Client: The target is an SCP2 domain-containing protein with this sequence: MRFLSADFLSSWAHVDRPKIEDAAGIICIKIDGGPDGKLVVSIVMIDGRVVSAELGSVRGRNLELKMTYELAASLYRGEVDPAVEYMKGEIKVDGEMALWLKLLPVWRERFVSQHFMLVPGELIF

The starting binder is this nanobody: QVQLVESGGGLVQAGGSLRLSCAASGITLSDSIFGWYRQAPGKERELVAGILVLIGITYYADSVKGRFTISRDNAKNTVYLQMNSLKPEDTAVYYCAATRLTYPNKKYWGQGTQVTVSS

Computed backbone of the complex, before any changes:
């Protein structure tokens, strides 16, 4: 399946994740420069677990991220440190900073420990 | 208006030390990400150390881990780069950069300070 396709997002949402206390909200991720041009992914999260992940914008988002498709792919594959990419300005963040600052250290720890949340099967990037 | 002023560069023998300073005005350390970048002749600018002050996250490039330390003094609104065990490969112009935490994530640059490490 293709990275960030509807099928990918459905599988990715069901990946088992550790609880992150009070990490809840709607996260909108705007991704550009991919095979289909600009994408928007909307994630509903409760206690750090993804309840749903779908293509398209939703109203009422708590947090918005912007990045390139190439960066999103590199982050997914664990090739780059998310904290570094944020520090460099490659992950652009708007909205509830309290949520972002709760998620970022956990994401970095997954990168450092090489415990990635990969979907089963072959992906096309 | 945001202003970043680097100081502390110079010529030093291999194995020596330098401390770079970045004095900031118009931006508060706790509201920002600070980074030290370097650019050697013929190379692209690279991030060598970074600090997200609010939650205490630091970063070091592999080439400088264990030798360089980023730190800050909130009272002076100043960020430092302590560079120990300097190598000729560390020769570059060093830039301080500050980035706001949220969009627009505008990045501000200092004018740079030359570091030259002789063998």
């Amino acid at each position: 399946m293709r990275f960030l396709s509807a099928d990918f997002l459905s599988s990715w949402a069901h990946v088992d994740r550790p609880k992150i206390e009070d990490a809840a909200g709607i996260i909108c991720i705007k991704i550009d420069g991919g095979p289909d041009g600009k994408l928007v992914v909307s994630i509903v999260m409760i206690d750090g677990r993804v309840v749903s992940a779908e293509l398209g914008s939703v109203r009422g988002r708590n947090l918005e991220l912007k990045m390139t498709y190439e960066l999103a792919a590199s982050l997914y594959r664990g090739e780059v440190d998310p904290a570094v990419e944020y520090m460099k300005g490659e992950i652009k963040v708007d909205g509830e900073m309290a949520l972002w600052l709760k998620l970022l250290p956990v994401w970095r720890e997954r990168f450092v420990s090489q415990h990635f949340m990969l979907v089963p099967g072959e992906l096309i990037f | 208006q945001v202003q970043l002023v680097e100081s502390g560069g110079g010529l030093v023998q291999a194995g020596g030390s330098l401390r770079l300073s970045c004095a900031a005005s118009g931006i508060t350390l706790s509201d920002s990400i600070f980074g030290w970048y370097r650019q050697a002749p013929g190379k692209e600018r690279e991030l060598v150390a970074g600090i997200l002050v609010l939650i205490g996250i630091t970063y070091y490039a592999d080439s400088v881990k264990g030798r360089f330390t980023i730190s800050r003094d909130n009272a002076k609104n100043t960020v430092y780069l302590q560079m120990n065990s300097l190598k000729p490969e560390d020769t570059a112009v060093y830039y301080c950069a500050a980035t706001r935490l949220t969009y627009p994530n505008k990045k501000y640059w200092g004018q740079g300070t030359q570091v030259t490490v002789s063998s």

Consultant: All the structures, and every verdict on binding, are computed rather than measured.

Client: What does I57V do in the binder's CDR2?

Consultant: It is predicted to bind worse. The binder's I57 rests against target M87, P105 and R108, whereas the valine variant has no reliable docked structure. Valine is one carbon shorter, so the position may need isoleucine's reach. The starting design stays.

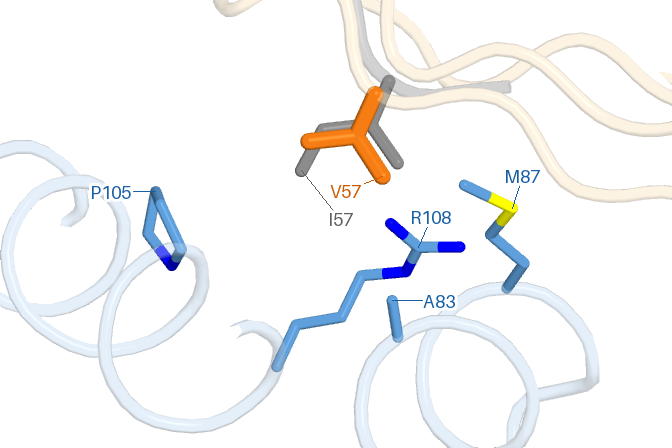
I57V beside target A83, M87, P105 and R108, with the old side chain gray, the new one orange and target residues blue. Dashes in these pictures mark polar contacts in a single prediction; the text follows the consensus of the predictions, so the two can differ.

Client: What about I33F, in CDR1?

Consultant: That is expected to hurt. I33 lies against target Y86 and M87, and with phenylalanine the binder cannot be placed with confidence. The rigid ring may be too bulky for that space, so I33 is retained.

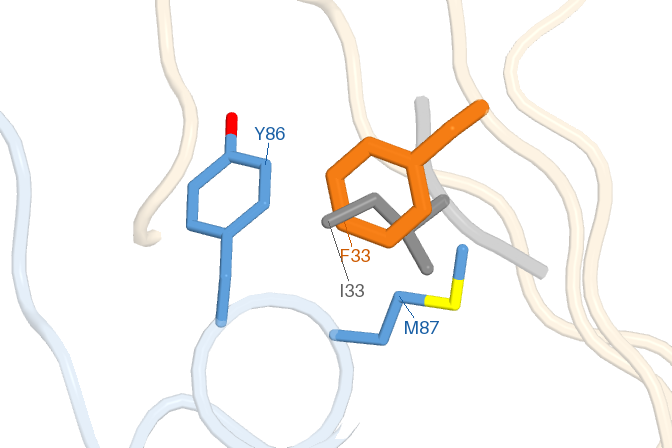
I33F with target Y86 and M87.

Client: And N105Q, in CDR3?

Consultant: It is predicted to be harmless, with no gain. The binder's N105 only grazes target K92 and V93, and the longer glutamine finds no lasting partner. Binder Y103 loses its backbone hydrogen bond with target V93 and its contact with D94, while binder K107 loses its hydrogen bond to the target's K88 backbone. These interactions seem dispensable here, but the substitution is not carried forward.

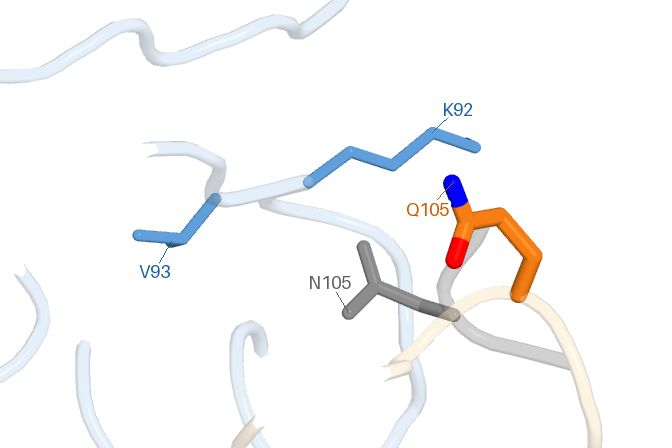
N105Q with target K92 and V93.

Client: How does L52I fare in CDR2?

Consultant: This variant is predicted to bind better and becomes the best design so far. Leucine merely brushes target Y86, M87, L101 and L104, while isoleucine settles firmly against Y86 and M87. Binder Y59 also gains contact with target M87. The two side chains are the same size and both hydrophobic, so the likely advantage is shape: isoleucine branches closer to the backbone.

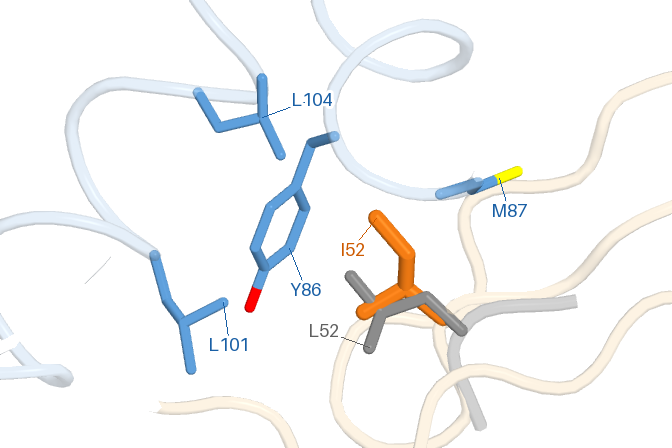
L52I with target Y86, M87, L101 and L104.

Client: With I52 in place, what does I33F do?

Consultant: It scores far below the best design so far. Isoleucine's fit against target Y86 and M87 again gives way to an uncertain binding arrangement. The change at binder position 52 apparently makes no room for a ring, and I33 stays.

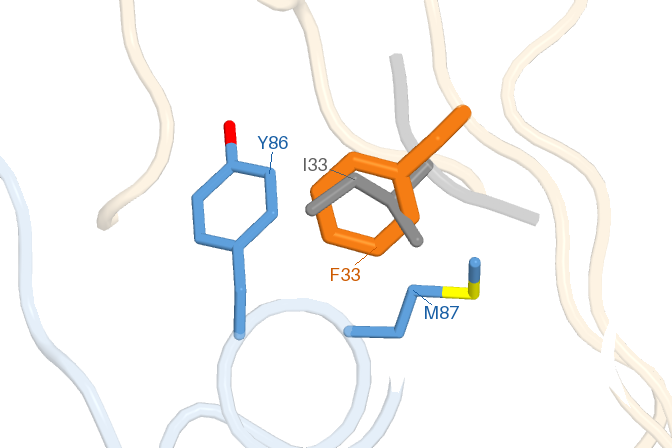
I33F in the I52 background, with target Y86 and M87.

Client: What happens with T58F, in CDR2?

Consultant: It is predicted to boost binding and is carried forward. Both residues hydrogen-bond to target R108 through their backbone, an interaction that does not need threonine's hydroxyl. The new contact appears next door, where binder I57 now meets target L104. Phenylalanine may therefore act indirectly, by adjusting how the loop sits.

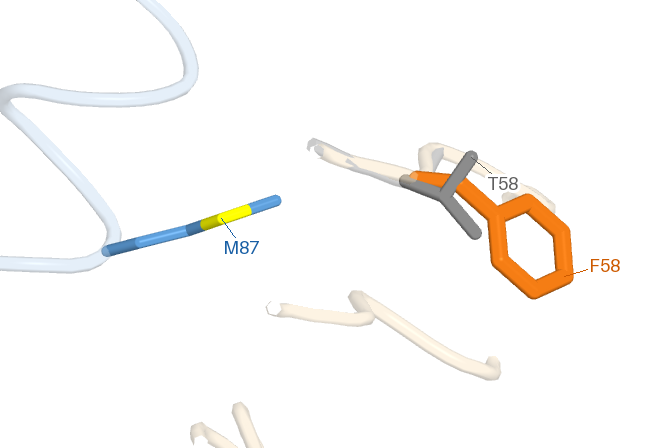
T58F with target M87.

Client: And N105L, in CDR3?

Consultant: That variant is predicted to bind far worse, so N105 stays. The asparagine has no persistent target contact in this design, and leucine only skims target V93. Elsewhere, binder L47 parts from target K88, binder Y103 parts from target K92, and binder L101 loses its backbone hydrogen bond to target Y86. Since glutamine is tolerated in the starting design, a polar side chain here may help preserve the loop's shape.

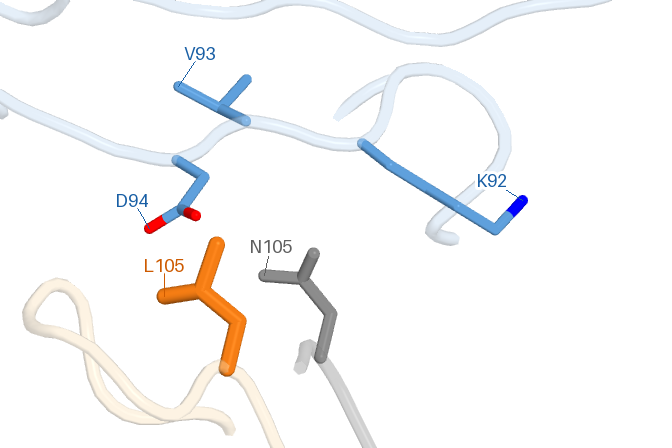
N105L with target K92, V93 and D94.

Client: What does I57N do in CDR2?

Consultant: It is expected to hurt badly and is dropped. I57 now sits against target L104 and P105, but the asparagine variant yields no dependable complex. A polar amide is a poor partner for those hydrocarbon side chains. Together with the valine result, this suggests that the position needs both hydrophobicity and sufficient length.

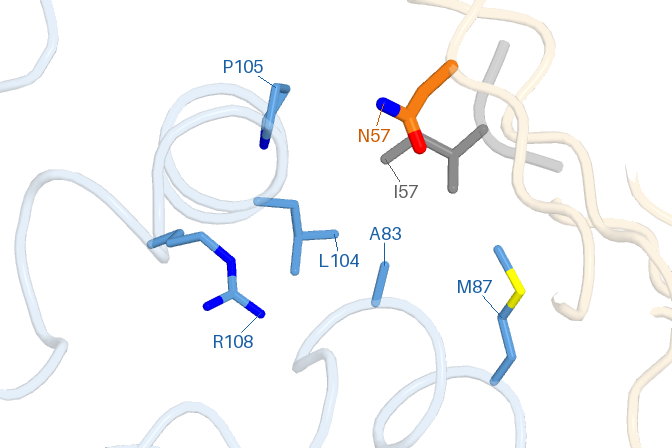
I57N with target A83, M87, L104, P105 and R108.

Client: How about T102I, in CDR3?

Consultant: It is predicted to diminish binding, so T102 remains. Threonine lightly touches target V93, D94 and M97, and isoleucine keeps only the faint M97 contact. The neighboring binder Y103 loses its packing against target K92 and its backbone hydrogen bond with V93. A larger side chain without a hydroxyl may nudge this stretch out of position.

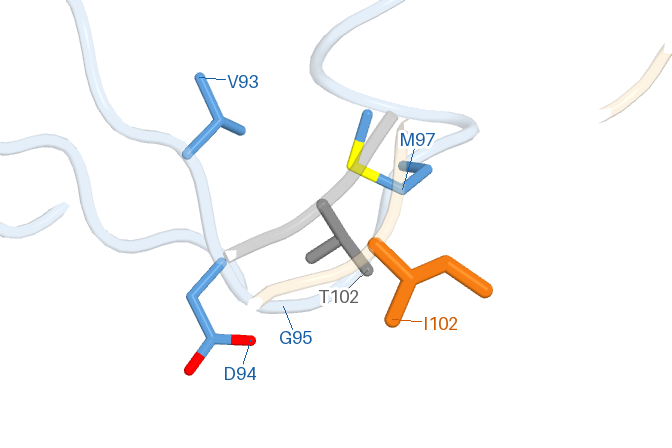
T102I with target V93, D94, G95 and M97.

Client: What if I52L restores the original CDR2 residue?

Consultant: The variant scores far below the best design so far, which keeps I52. Close contact with target Y86 and M87 fades to glancing contact with those residues and target L101 and L104. Binder L47 and Y59 also come away from target K88 and M87, respectively, and binder Y103 loses its backbone bond with target V93. Isoleucine seems to help seat the wider interface.

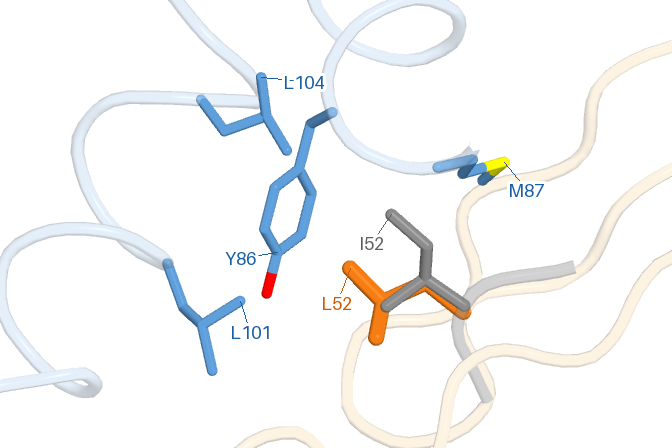
I52L with target Y86, M87, L101 and L104.

Client: What comes of I55M, also in CDR2?

Consultant: It is predicted to be helpful and joins the best design so far. Isoleucine contacts target L101 and P105, and methionine keeps both while reaching W100 and L104. Its longer, flexible chain plausibly follows this hydrophobic helical surface more closely. Binder I57 also gains target A83, and binder N105 hydrogen-bonds to the target's V93 backbone, although binder Y103 leaves target K92.

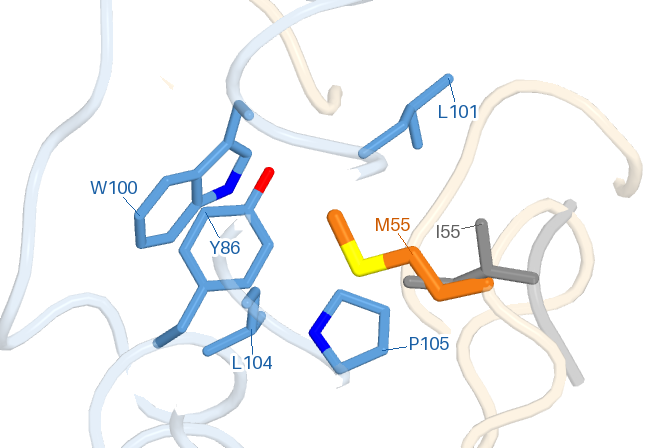
I55M with target Y86, W100, L101, L104 and P105.

Client: And I52K, in the same loop?

Consultant: It is predicted to be very harmful and is set aside. Where isoleucine nestles against target Y86 and M87, lysine leaves the binder without a convincing placement. The probable cost is burying a positive charge in a largely nonpolar patch.

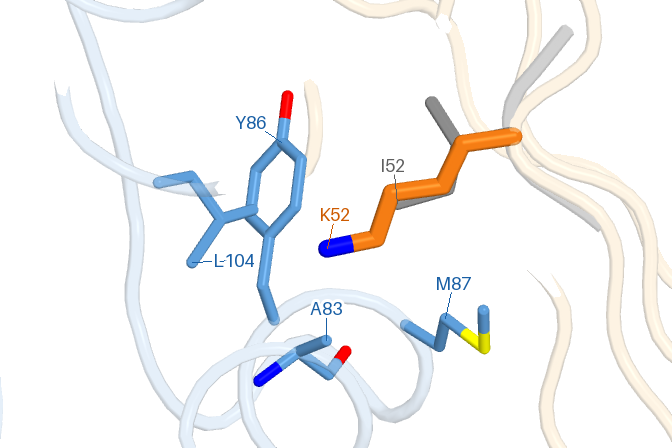
I52K laid onto the earlier design's pose, with target A83, Y86, M87 and L104.

Client: How does Y59M fare in CDR2?

Consultant: This variant is predicted to bind far worse, so Y59 stays. The tyrosine covers target V84 and M87, and no trustworthy complex emerges with methionine. A flexible chain may be unable to replace the broad, rigid face of the ring.

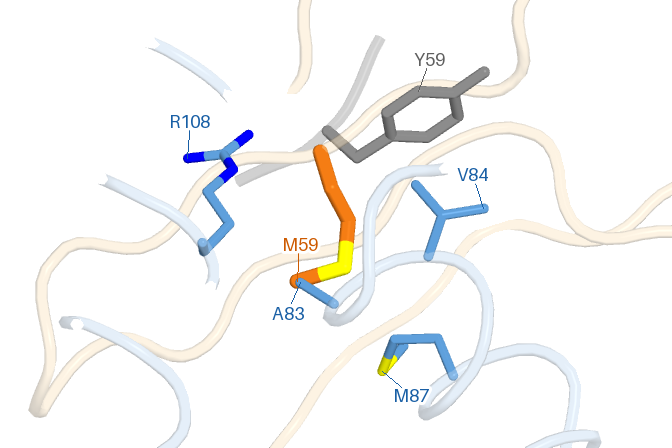
Y59M with target A83, V84, M87 and R108.

Client: What about T102S, in CDR3?

Consultant: It scores about level with the best design so far and is not adopted. Serine keeps threonine's contact with target M97 and adds a hydrogen bond to D94. Binder L54 gains target L101, and binder Y103 trades target D94 for K92, but binder N105 loses its bond to the target's V93 backbone. Gains and losses may cancel. Set beside T102I, this suggests that a small, hydroxyl-bearing residue suits the position.

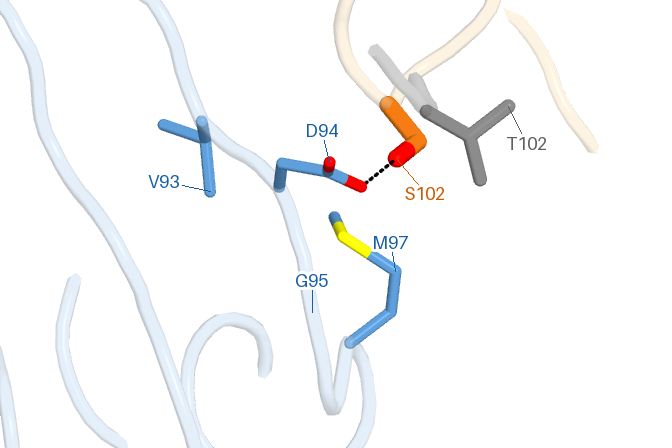
T102S with target V93, D94, G95 and M97.

Client: And T99S, in the same loop?

Consultant: That is expected to help, and it is carried forward. Threonine makes only slight contact with target M87 and serine has no consistent contact, so direct interactions do not explain the gain. Farther along, binder P104 now meets target Y86, and binder N105 lies against target G89 and K92 instead of bonding to the V93 backbone. Binder Y103 loses target D94. Removing a methyl group may let CDR3 settle differently.

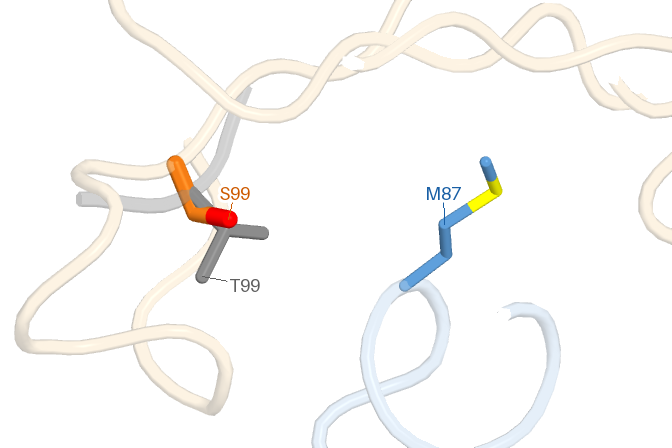
T99S with target M87.

Client: What does P104N do in CDR3?

Consultant: It is predicted to leave binding about unchanged, so P104 stays. Proline leans on target Y86 and G89, whereas asparagine hydrogen-bonds to the target backbone at I91 and V93. Binder L101 gains target M97 and binder Y103 gains a backbone bond with target V93, while binder N105 loses target G89. New hydrogen bonds need not give a net benefit, perhaps because the groups involved must first give up bonds to water.

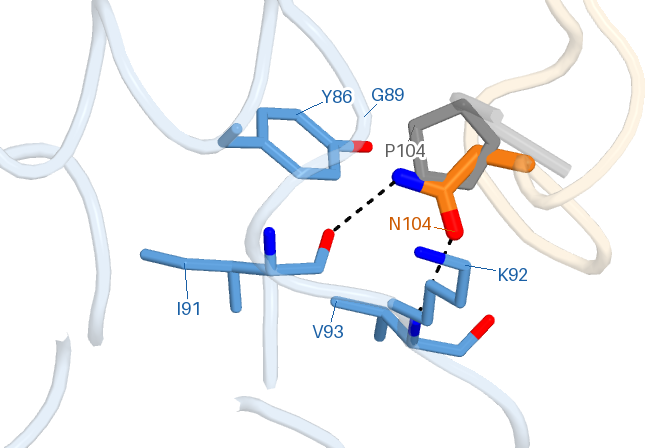
P104N with target Y86, G89, I91, K92 and V93.

Client: With M55 and S99 present, how does I52L fare?

Consultant: It is predicted to diminish binding sharply, and I52 is retained. This time leucine packs against target Y86 and M87 as isoleucine does, so its own contacts do not explain the drop. However, binder L47 loses target M87, and binder I57 loses target L104 and P105. Leucine's shape may keep other binder residues from seating well.

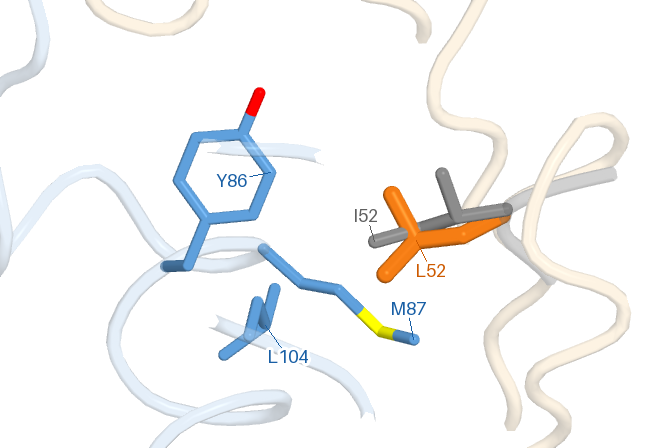
I52L in the M55 and S99 background, with target Y86, M87 and L104.

Client: Which design is best overall?

Consultant: The one combining L52I, I55M, T58F and T99S. It is predicted to bind far better than the start, and its interface is modelled with confidence. Its sequence is: QVQLVESGGGLVQAGGSLRLSCAASGITLSDSIFGWYRQAPGKERELVAGIIVLMGIFYYADSVKGRFTISRDNAKNTVYLQMNSLKPEDTAVYYCAASRLTYPNKKYWGQGTQVTVSS

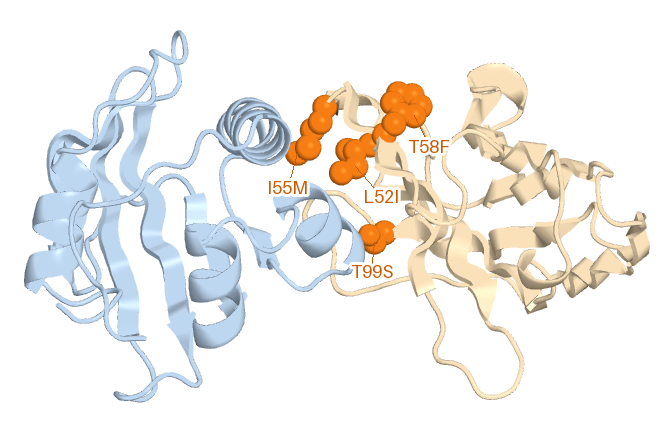
The final complex, with the target pale blue, the binder pale orange and the side chains that differ from the start as orange spheres.

Client: So what does this target want from a binder?

Consultant: The predictions favor closely fitted hydrophobic side chains over two helical stretches of the target. On the first, binder I33 and I52 meet target Y86 and M87, binder Y59 covers target V84 and M87, and the binder's framework L47 meets target M87 and K88. Isoleucine is preferred to the alternatives tried at 33 and 52, and the aromatic tyrosine to methionine at 59.

On the second, they favor a long, flexible methionine at binder position 55, spanning target W100, L101, L104 and P105, with binder I57 alongside. Binder position 58 bonds to target R108 through its backbone and scores better as phenylalanine.

In CDR3, binder L101 and K107 hydrogen-bond to target Y86 and the M87 backbone, respectively. The predictions favor serine at binder position 99, threonine or serine at 102 beside target M97, and a polar amide at 105, while 104 accepts proline or asparagine.

They argue against a bulky ring at 33, leucine or a positive charge at 52, a shorter or polar residue at 57, loss of the ring at 59, and large aliphatic residues at 102 or 105. Across these variants, predicted gains accompany better-fitting packing, while extra hydrophobicity or new hydrogen bonds alone do not guarantee one.